# Reading a designed interface, one swap at a time

The target is the phosphatidylglycerol/phosphatidylinositol transfer protein from Aspergillaceae.

Target sequence: MNTLFLLASLTAGALAQNAAIGLPKAQESIQAGANNLVVQVQRPNTLTGSEEVAVVIGIQSCADSPCRDPKDVMGHILYNGPFKPVYHEASLPPYQNFTVTVPKSVGAGKAVIGVAHVALVGAGPFPMLQTLEQSVQIA

Starting binder sequence: MSKDIKLTKLYEKTVELKDKDGKEKYKLSPYIAETPDGDQYLLVKVEEPKTIRYVLSGGKPKGLTEEQAEELIKLLEEQ

Predicted starting complex, target first:
């Protein structure tokens, strides 16, 4: 019989930074409605290991209000699916590039790209939920 | 018709890991939960061999009311 209980917790991202957004760069200009936006999510490899579960990529407009933290607002979902980072350049950690479409409803102005990273980490294993953000400009 | 909390299920995955006596399955299901006032919570339902846990993010500064937390649990049990 499975035991059900609710545990509210913060992600462990404040102590150990595991993932990062490598693209787009901060404040990069992105055309409204673009169907070729590349979001690069980097995942440094660790010897303790992790099992990758999911990445969720979202975008929110900040045109008429201050940008909110992705952990509070993901906005329009651009991708939700598996995450399979691999090495590419020797100078970069493993990563996966995601080609996504910016919805036309995301108007011109400031915007934030958010990434939710879900994994099982360590020997526990411990479930991990980490959020990343990147500020961009929609033209 | 609609509930106080709107729950959107995202990409889920089952992971098999070796334990003391064989493979154990962990199912991780991420969701977005949206309260009627527009606050969002990013959470992951974790189904472990003997327990179910939830990892929650969002809802600052006020968080969920006790009534909202009870409703969220009921919605998640329906998944």

Every structure and every outcome described here is computed by a model; none has been measured in a laboratory.

## Trial 1: Y54H + S57Q

The starting binder is the first parent. What happens if Y54 on strand 4 becomes histidine and S57, in the loop after it, becomes glutamine? The pair is predicted to impair binding. In the parent, Y54 lies against the target's L4 and L6, while S57 only grazes the target's K71 and L129. With both swaps in place, the model finds no placement it trusts, so the new contacts can't be read. Histidine is smaller and more polar than tyrosine, which may suit two leucines less well. The parent stays.

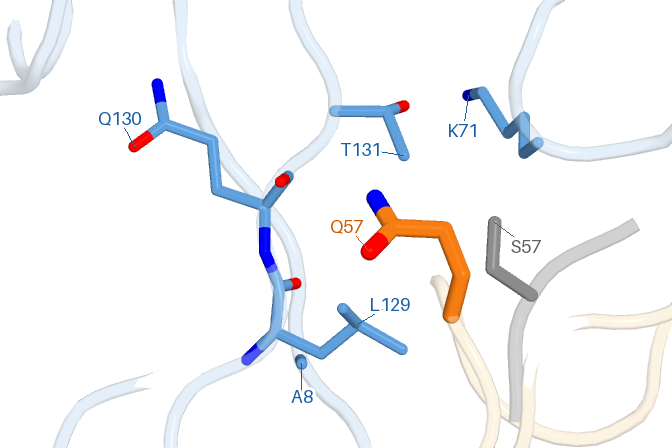
Close-up of S57Q, with the old side chain in gray, the new one in orange and the target's A8, K71, L129, Q130 and T131 in blue. The close-ups each come from a single predicted structure, whose polar contacts are dashed; the text follows the consensus of the predictions, so the two can differ.

## Trial 2: Y11R + G59K

Would positive charge help at Y11, on strand 1, and at G59, in the loop after strand 4? By the model, this version is much less likely to bind. Y11 rests against the target's A54, N80, G81 and P82, and its backbone hydrogen-bonds to N80. The backbone of G59 hydrogen-bonds to the target's D72. The model settles on no reliable pose for the new pair. Arginine may cover A54 and P82 less comfortably than an aromatic ring does, but G59K changed too. The parent stays.

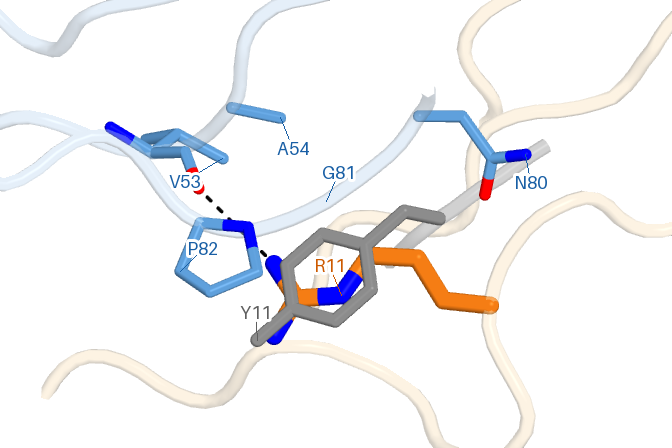
Close-up of Y11R beside the target's V53, A54, N80, G81 and P82.

## Trial 3: Y11L + L56Q

If charge is one question at Y11, what about a greasy leucine, tried alongside L56Q on strand 4? This pair is also predicted to impair binding, by a wide margin. Leucine is nonpolar but lacks the aromatic ring that covers A54, N80, G81 and P82 in the parent, which may matter here. L56 has only faint contact with the target's A8, S9 and L10. No trustworthy pose emerges, so the two swaps can't be separated, and the parent is kept.

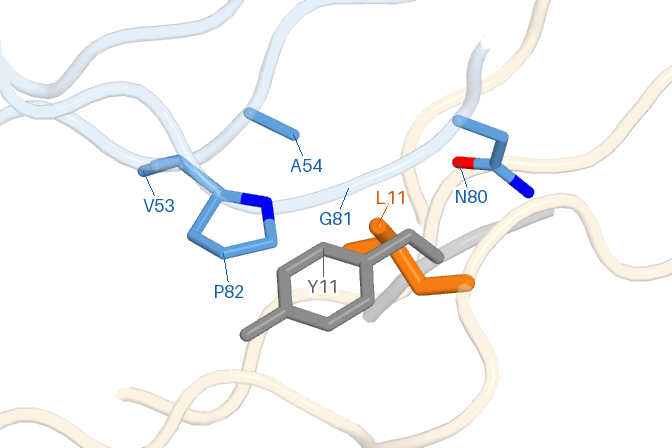
Close-up of Y11L beside the target's V53, A54, N80, G81 and P82.

## Trial 4: K50L + R53H

Can the binder spare two positive charges, K50 in the loop before strand 4 and R53 on that strand? The model says the double swap is far less likely to bind. K50 has little to lose, since it just reaches the target's M1 and N2. R53 lies along the target's P127, and histidine is a shorter side chain that may cover less of it. Again the pose is too uncertain to show what replaces these contacts. The parent is unchanged.

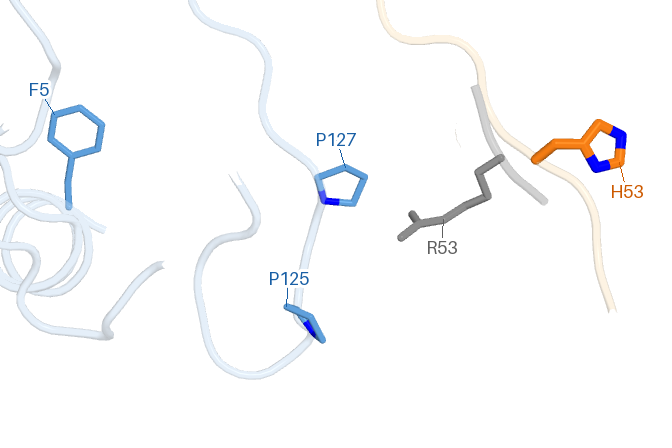
Close-up of R53H beside the target's F5, P125 and P127.

## Trial 5: V44F + L56T

V44 sits on strand 3 against the target's V118 and L129. Does a larger phenylalanine there, with L56T on strand 4, fill the space better? Binding is predicted to be strongly impaired. Phenylalanine is still nonpolar, so size is the likelier difficulty at V44, though L56T may contribute. The model offers no dependable pose to test that idea. The parent remains.

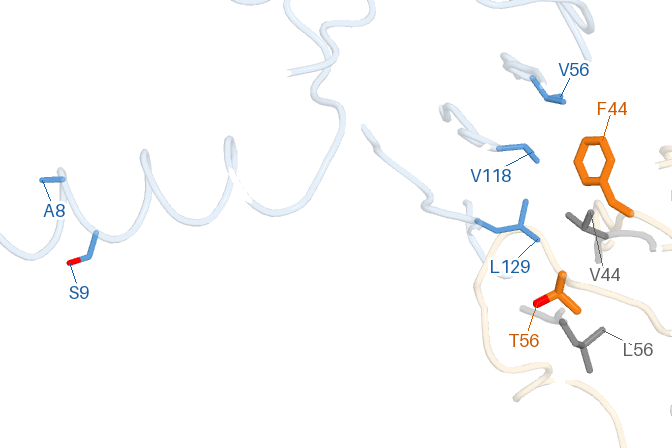
Close-up of V44F and L56T beside the target's A8, S9, V56, V118 and L129.

## Trial 6: Y11L + K13L

Now Y11L returns with a strand 1 neighbor, K13L. Does a greasier strand do better? It is predicted to impair binding severely. K13's side chain hydrogen-bonds to the backbone of the target's E52 and also touches V53. Leucine can't make that hydrogen bond, and Y11's ring is gone as well. With no reliable pose, the share of each swap stays unknown. The parent carries on.

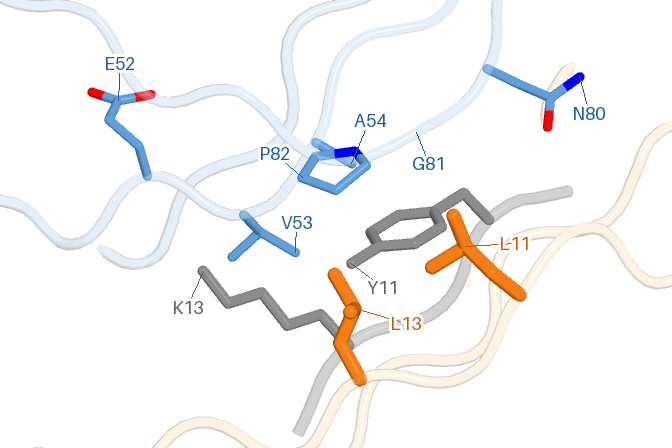
Close-up of Y11L and K13L beside the target's E52, V53, A54, N80, G81 and P82.

## Trial 7: I52V + K60F

What if the swaps fall where the binder has little hold on the target? I52, on strand 4, just brushes the target's T3, L4 and F5, and K60, in the following loop, has no lasting contact. The model predicts binding essentially unchanged, and neither new side chain gains a lasting contact. Elsewhere, D39 forms a salt bridge with the target's R68, and Q40 bonds to D72 through its backbone and to the backbone of G75 through its side chain. Against that, Y11 leaves A54 and V55 leaves L129. The gains and losses may roughly cancel. The parent is retained.

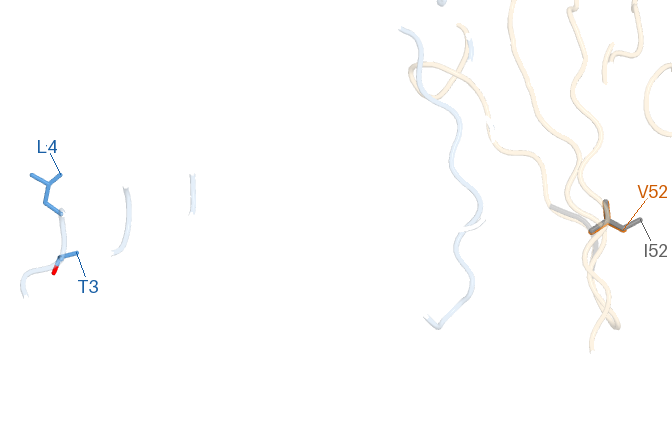
Close-up of I52V beside the target's T3 and L4.

## Trial 8: Y11K + E77K

Does lysine fare any differently at Y11, paired with E77K on the helix? It is much less likely to bind, by the model. Y11 has the same broad contact with A54, N80, G81 and P82 to lose, and a charged, flexible lysine may be a poor stand-in for an aromatic ring. E77 only skims the target's L4. The pose is not dependable, and E77K can't be ruled out as a cause. The parent holds.

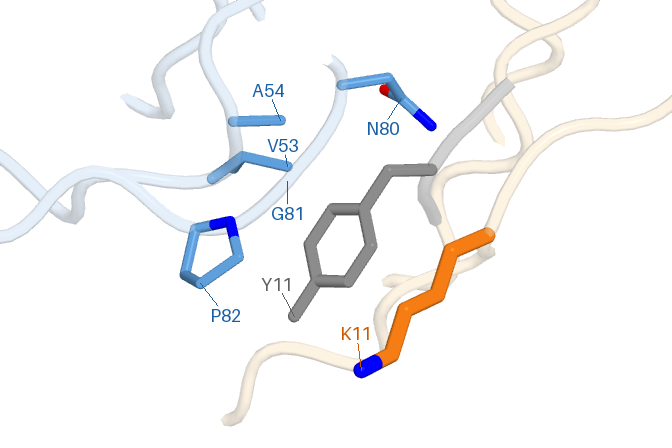
Close-up of Y11K beside the target's V53, A54, N80, G81 and P82.

## Trial 9: L42I + V55L

Can nonpolar residues be exchanged for other nonpolar ones, L42I on strand 3 and V55L on strand 4? The pair is predicted to improve binding greatly. I42 keeps L42's contacts with the target's A116 and L129 and adds M74. L55 keeps P127 and L129 and adds M128, perhaps because leucine is larger than valine. The D39 and Q40 bonds seen in trial 7 appear here too; there they came with no predicted gain, so they are unlikely to be the whole story. Y11 loses A54. Both swaps are carried forward in a new parent.

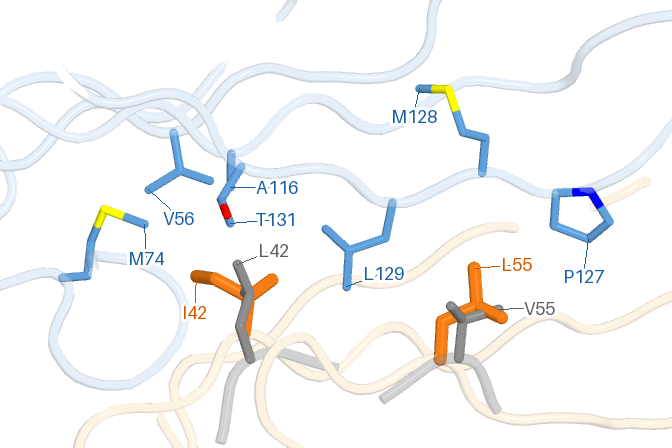
Close-up of L42I and V55L beside the target's V56, M74, A116, P127, M128, L129 and T131.

## Trial 10: Y26K + Q40R

How does the new parent take two positive charges, Y26K on strand 2 and Q40R on strand 3? Binding is predicted to be badly impaired. K26 keeps the target's P125 but loses L120, a nonpolar neighbor that lysine's charge may suit poorly. R40 still hydrogen-bonds to the backbone of G75, but its own backbone now pairs with M74 instead of D72. The whole pose shifts, and a new salt bridge from K13 to the target's E51 does not rescue the prediction. The parent stays.

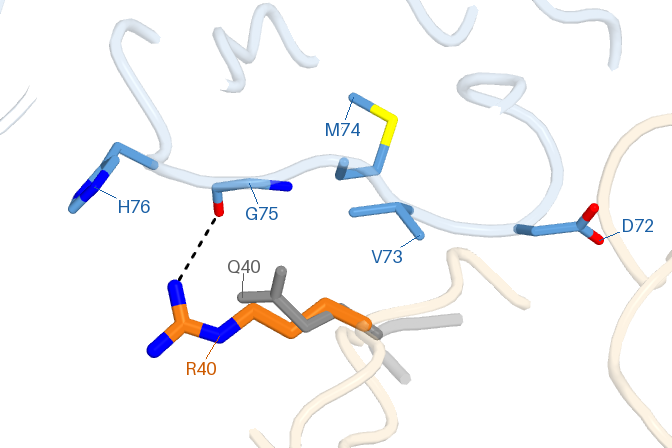
Close-up of Q40R beside the target's D72, V73, M74, G75 and H76.

## Trial 11: L17R + P61E

Might charge work elsewhere, with L17R on strand 1 and P61E in the loop after strand 4? This version is more likely to bind, by the model. L17 touches the target's E51 and P125; R17 gives up E51, keeps P125 and hydrogen-bonds to the backbone of G122. P61 has no lasting contact, whereas E61 forms a salt bridge with K71, though it also sits near the like-charged D72. Those new polar contacts may outweigh the backbone bond that G58 loses with K71. Both swaps join the parent.

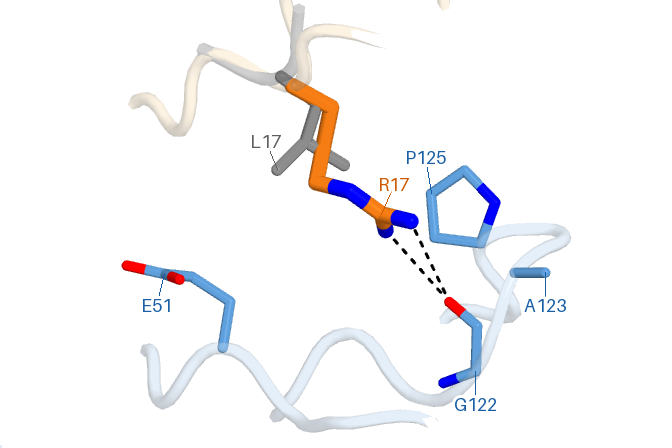
Close-up of L17R beside the target's E51, G122, A123 and P125.

## Trial 12: L28I + S57G

Is S57's side chain worth keeping, and can L28 on strand 2 become isoleucine? The pair is predicted to impair binding heavily. I28 retains both of L28's contacts, the target's V53 and L120. S57, however, now hydrogen-bonds through its side chain to the backbone of K71, and glycine has no side chain to do so. That loss may weigh most, but E61's salt bridge and Y11's backbone bond to N80 vanish too. The parent is kept.

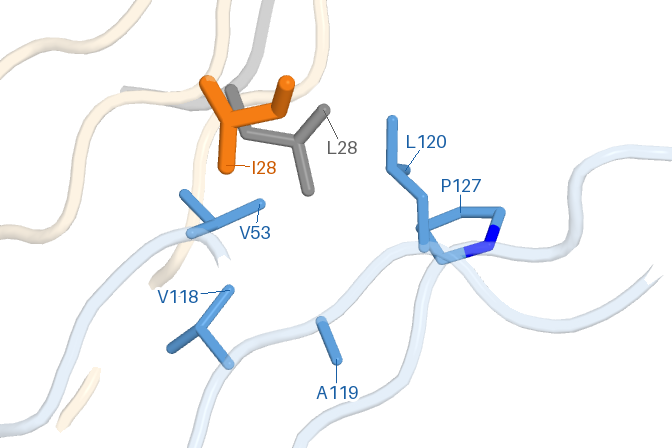
Close-up of L28I beside the target's V53, V118, A119, L120 and P127.

## Trial 13: R53W + G58Y

What do two large aromatic residues do, R53W on strand 4 and G58Y in the loop? Their predicted effect is a large loss of binding. W53 leaves the target's P127 for L6, and Y58 trades a light touch on K71 and D72 for one on S9. The pose shifts, taking R17 off P125 and Y26 off L120. Tyrosine is far bulkier than glycine and may not fit the loop, but W53 could equally be responsible. The parent survives.

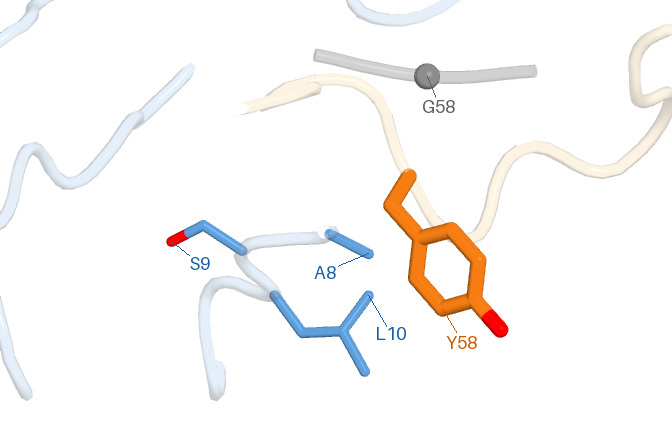
Close-up of G58Y, with the old binder laid onto the new pose, beside the target's A8, S9 and L10.

## Trial 14: Q40I + I42L

Can strand 3 take a nonpolar residue at Q40 while position 42 goes back to leucine? The model rates this version far less likely to bind. I40 loses the side-chain hydrogen bond to G75's backbone, which a nonpolar side chain can't make, and its backbone pairs with M74 rather than D72. L42 holds L129 but drops M74 and A116. E61's salt bridge with K71 also disappears. Either swap could be to blame, and the parent stands.

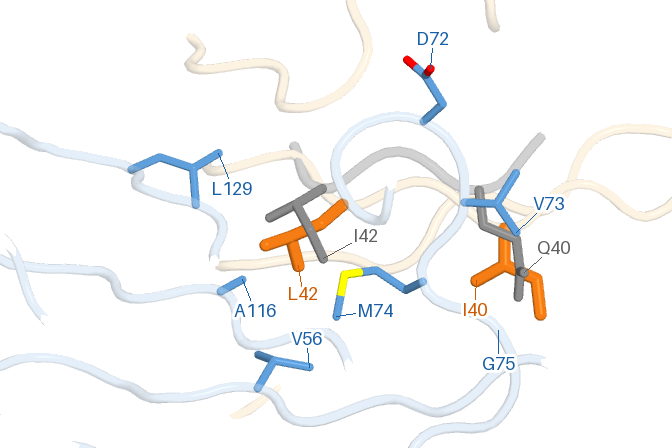
Close-up of Q40I and I42L beside the target's V56, D72, V73, M74, G75, A116 and L129.

## Trial 15: Y11N + G58Q

Does a small polar residue work at Y11, with G58Q in the loop? Binding is predicted to suffer greatly. N11 loses the backbone bond to N80 and the contact with P82, leaving a faint touch on N80 and G81; asparagine may simply be too small. Q58 touches K71 and D72 as lightly as G58 did, but E61 loses its salt bridge, so G58Q isn't cleared. The parent remains.

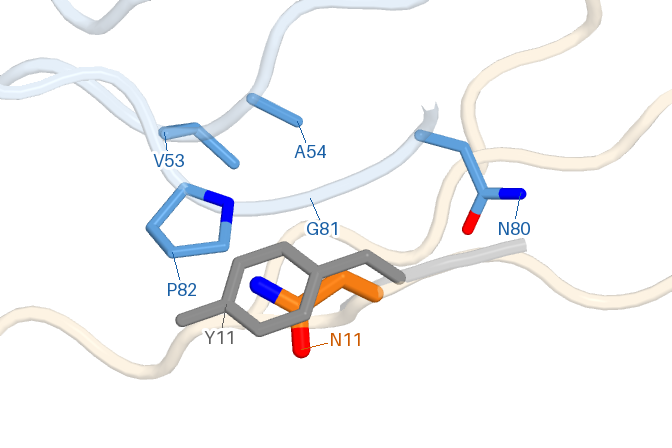
Close-up of Y11N beside the target's V53, A54, N80, G81 and P82.

## Trial 16: Y26W + E61I

Is a bigger aromatic ring welcome at Y26, with E61 made nonpolar? The answer is a large predicted impairment. W26 keeps L120 and P125 and even adds P127. I61 has no lasting contact, so the salt bridge with K71 goes, along with the nearby like charge of D72. Losing that bridge may hurt, but the contacts don't account for so large a drop. The parent is unchanged.

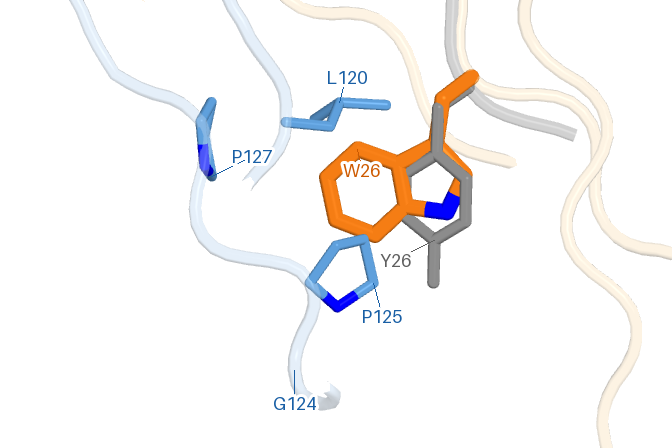
Close-up of Y26W beside the target's L120, G124, P125 and P127.

## Trial 17: P30I + K50N

P30, on strand 2, and K50, in the loop before strand 4, both lack lasting contact with the target. Can swapping them matter? The pair is predicted to improve binding. I30 now rests against V118, a nonpolar match that may help, while N50 still touches nothing. Y11 gives up N80 and regains A54, and V44 leaves L129. Both swaps are carried forward.

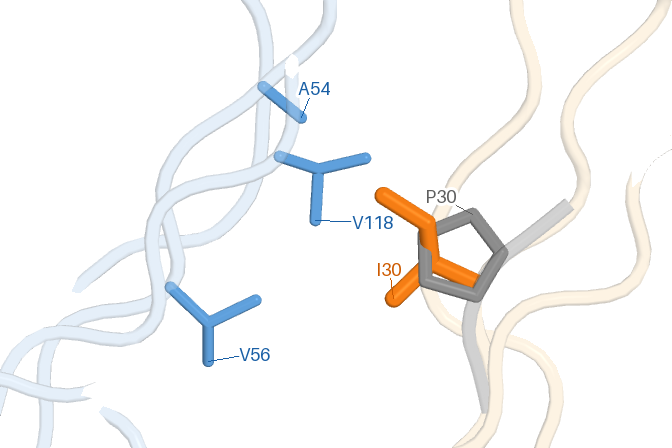
Close-up of P30I beside the target's A54, V56 and V118.

## The final design

The last parent is the overall best, predicted to bind far better than the start. It carries L17R, P30I, L42I, K50N, V55L and P61E.

Final binder sequence: MSKDIKLTKLYEKTVERKDKDGKEKYKLSIYIAETPDGDQYILVKVEEPNTIRYLLSGGKEKGLTEEQAEELIKLLEEQ

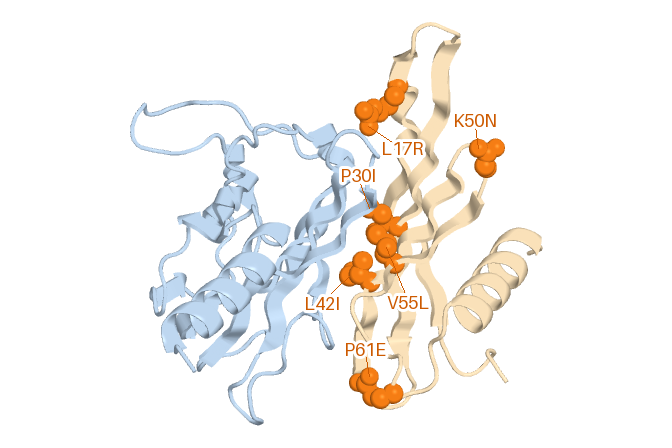
The whole final complex, with the target in pale blue, the binder in pale orange and the side chains that differ from the start as orange spheres.

## What this target wants from a binder

The predictions favor a nonpolar core that matches the target's own: L28 against V53 and L120, I30 against V118, I42 against M74, A116 and L129, and L55 against P127, M128 and L129. Shape seems to count as well as greasiness, since V44F and I42L both appear in pairs with large predicted losses.

Aromatic residues look valuable at Y11 and Y26. Arginine, leucine, lysine and asparagine all fare badly at Y11, and lysine and tryptophan do at Y26, though always alongside another swap.

Around the core, polar side chains that reach the target's backbone are worth keeping: K13 to E52, R17 to G122, Q40 to G75 and S57 to K71. R53 against P127 also seems best left alone, as does the small G58. E61 is less settled: its salt bridge with K71 is absent from the final model, leaving only the like charge of D72 nearby.

What to avoid, then, is charge or lost bulk at Y11, a nonpolar residue at Q40 and large residues at G58. Because every trial pairs two swaps, these are leanings for single positions, not proofs.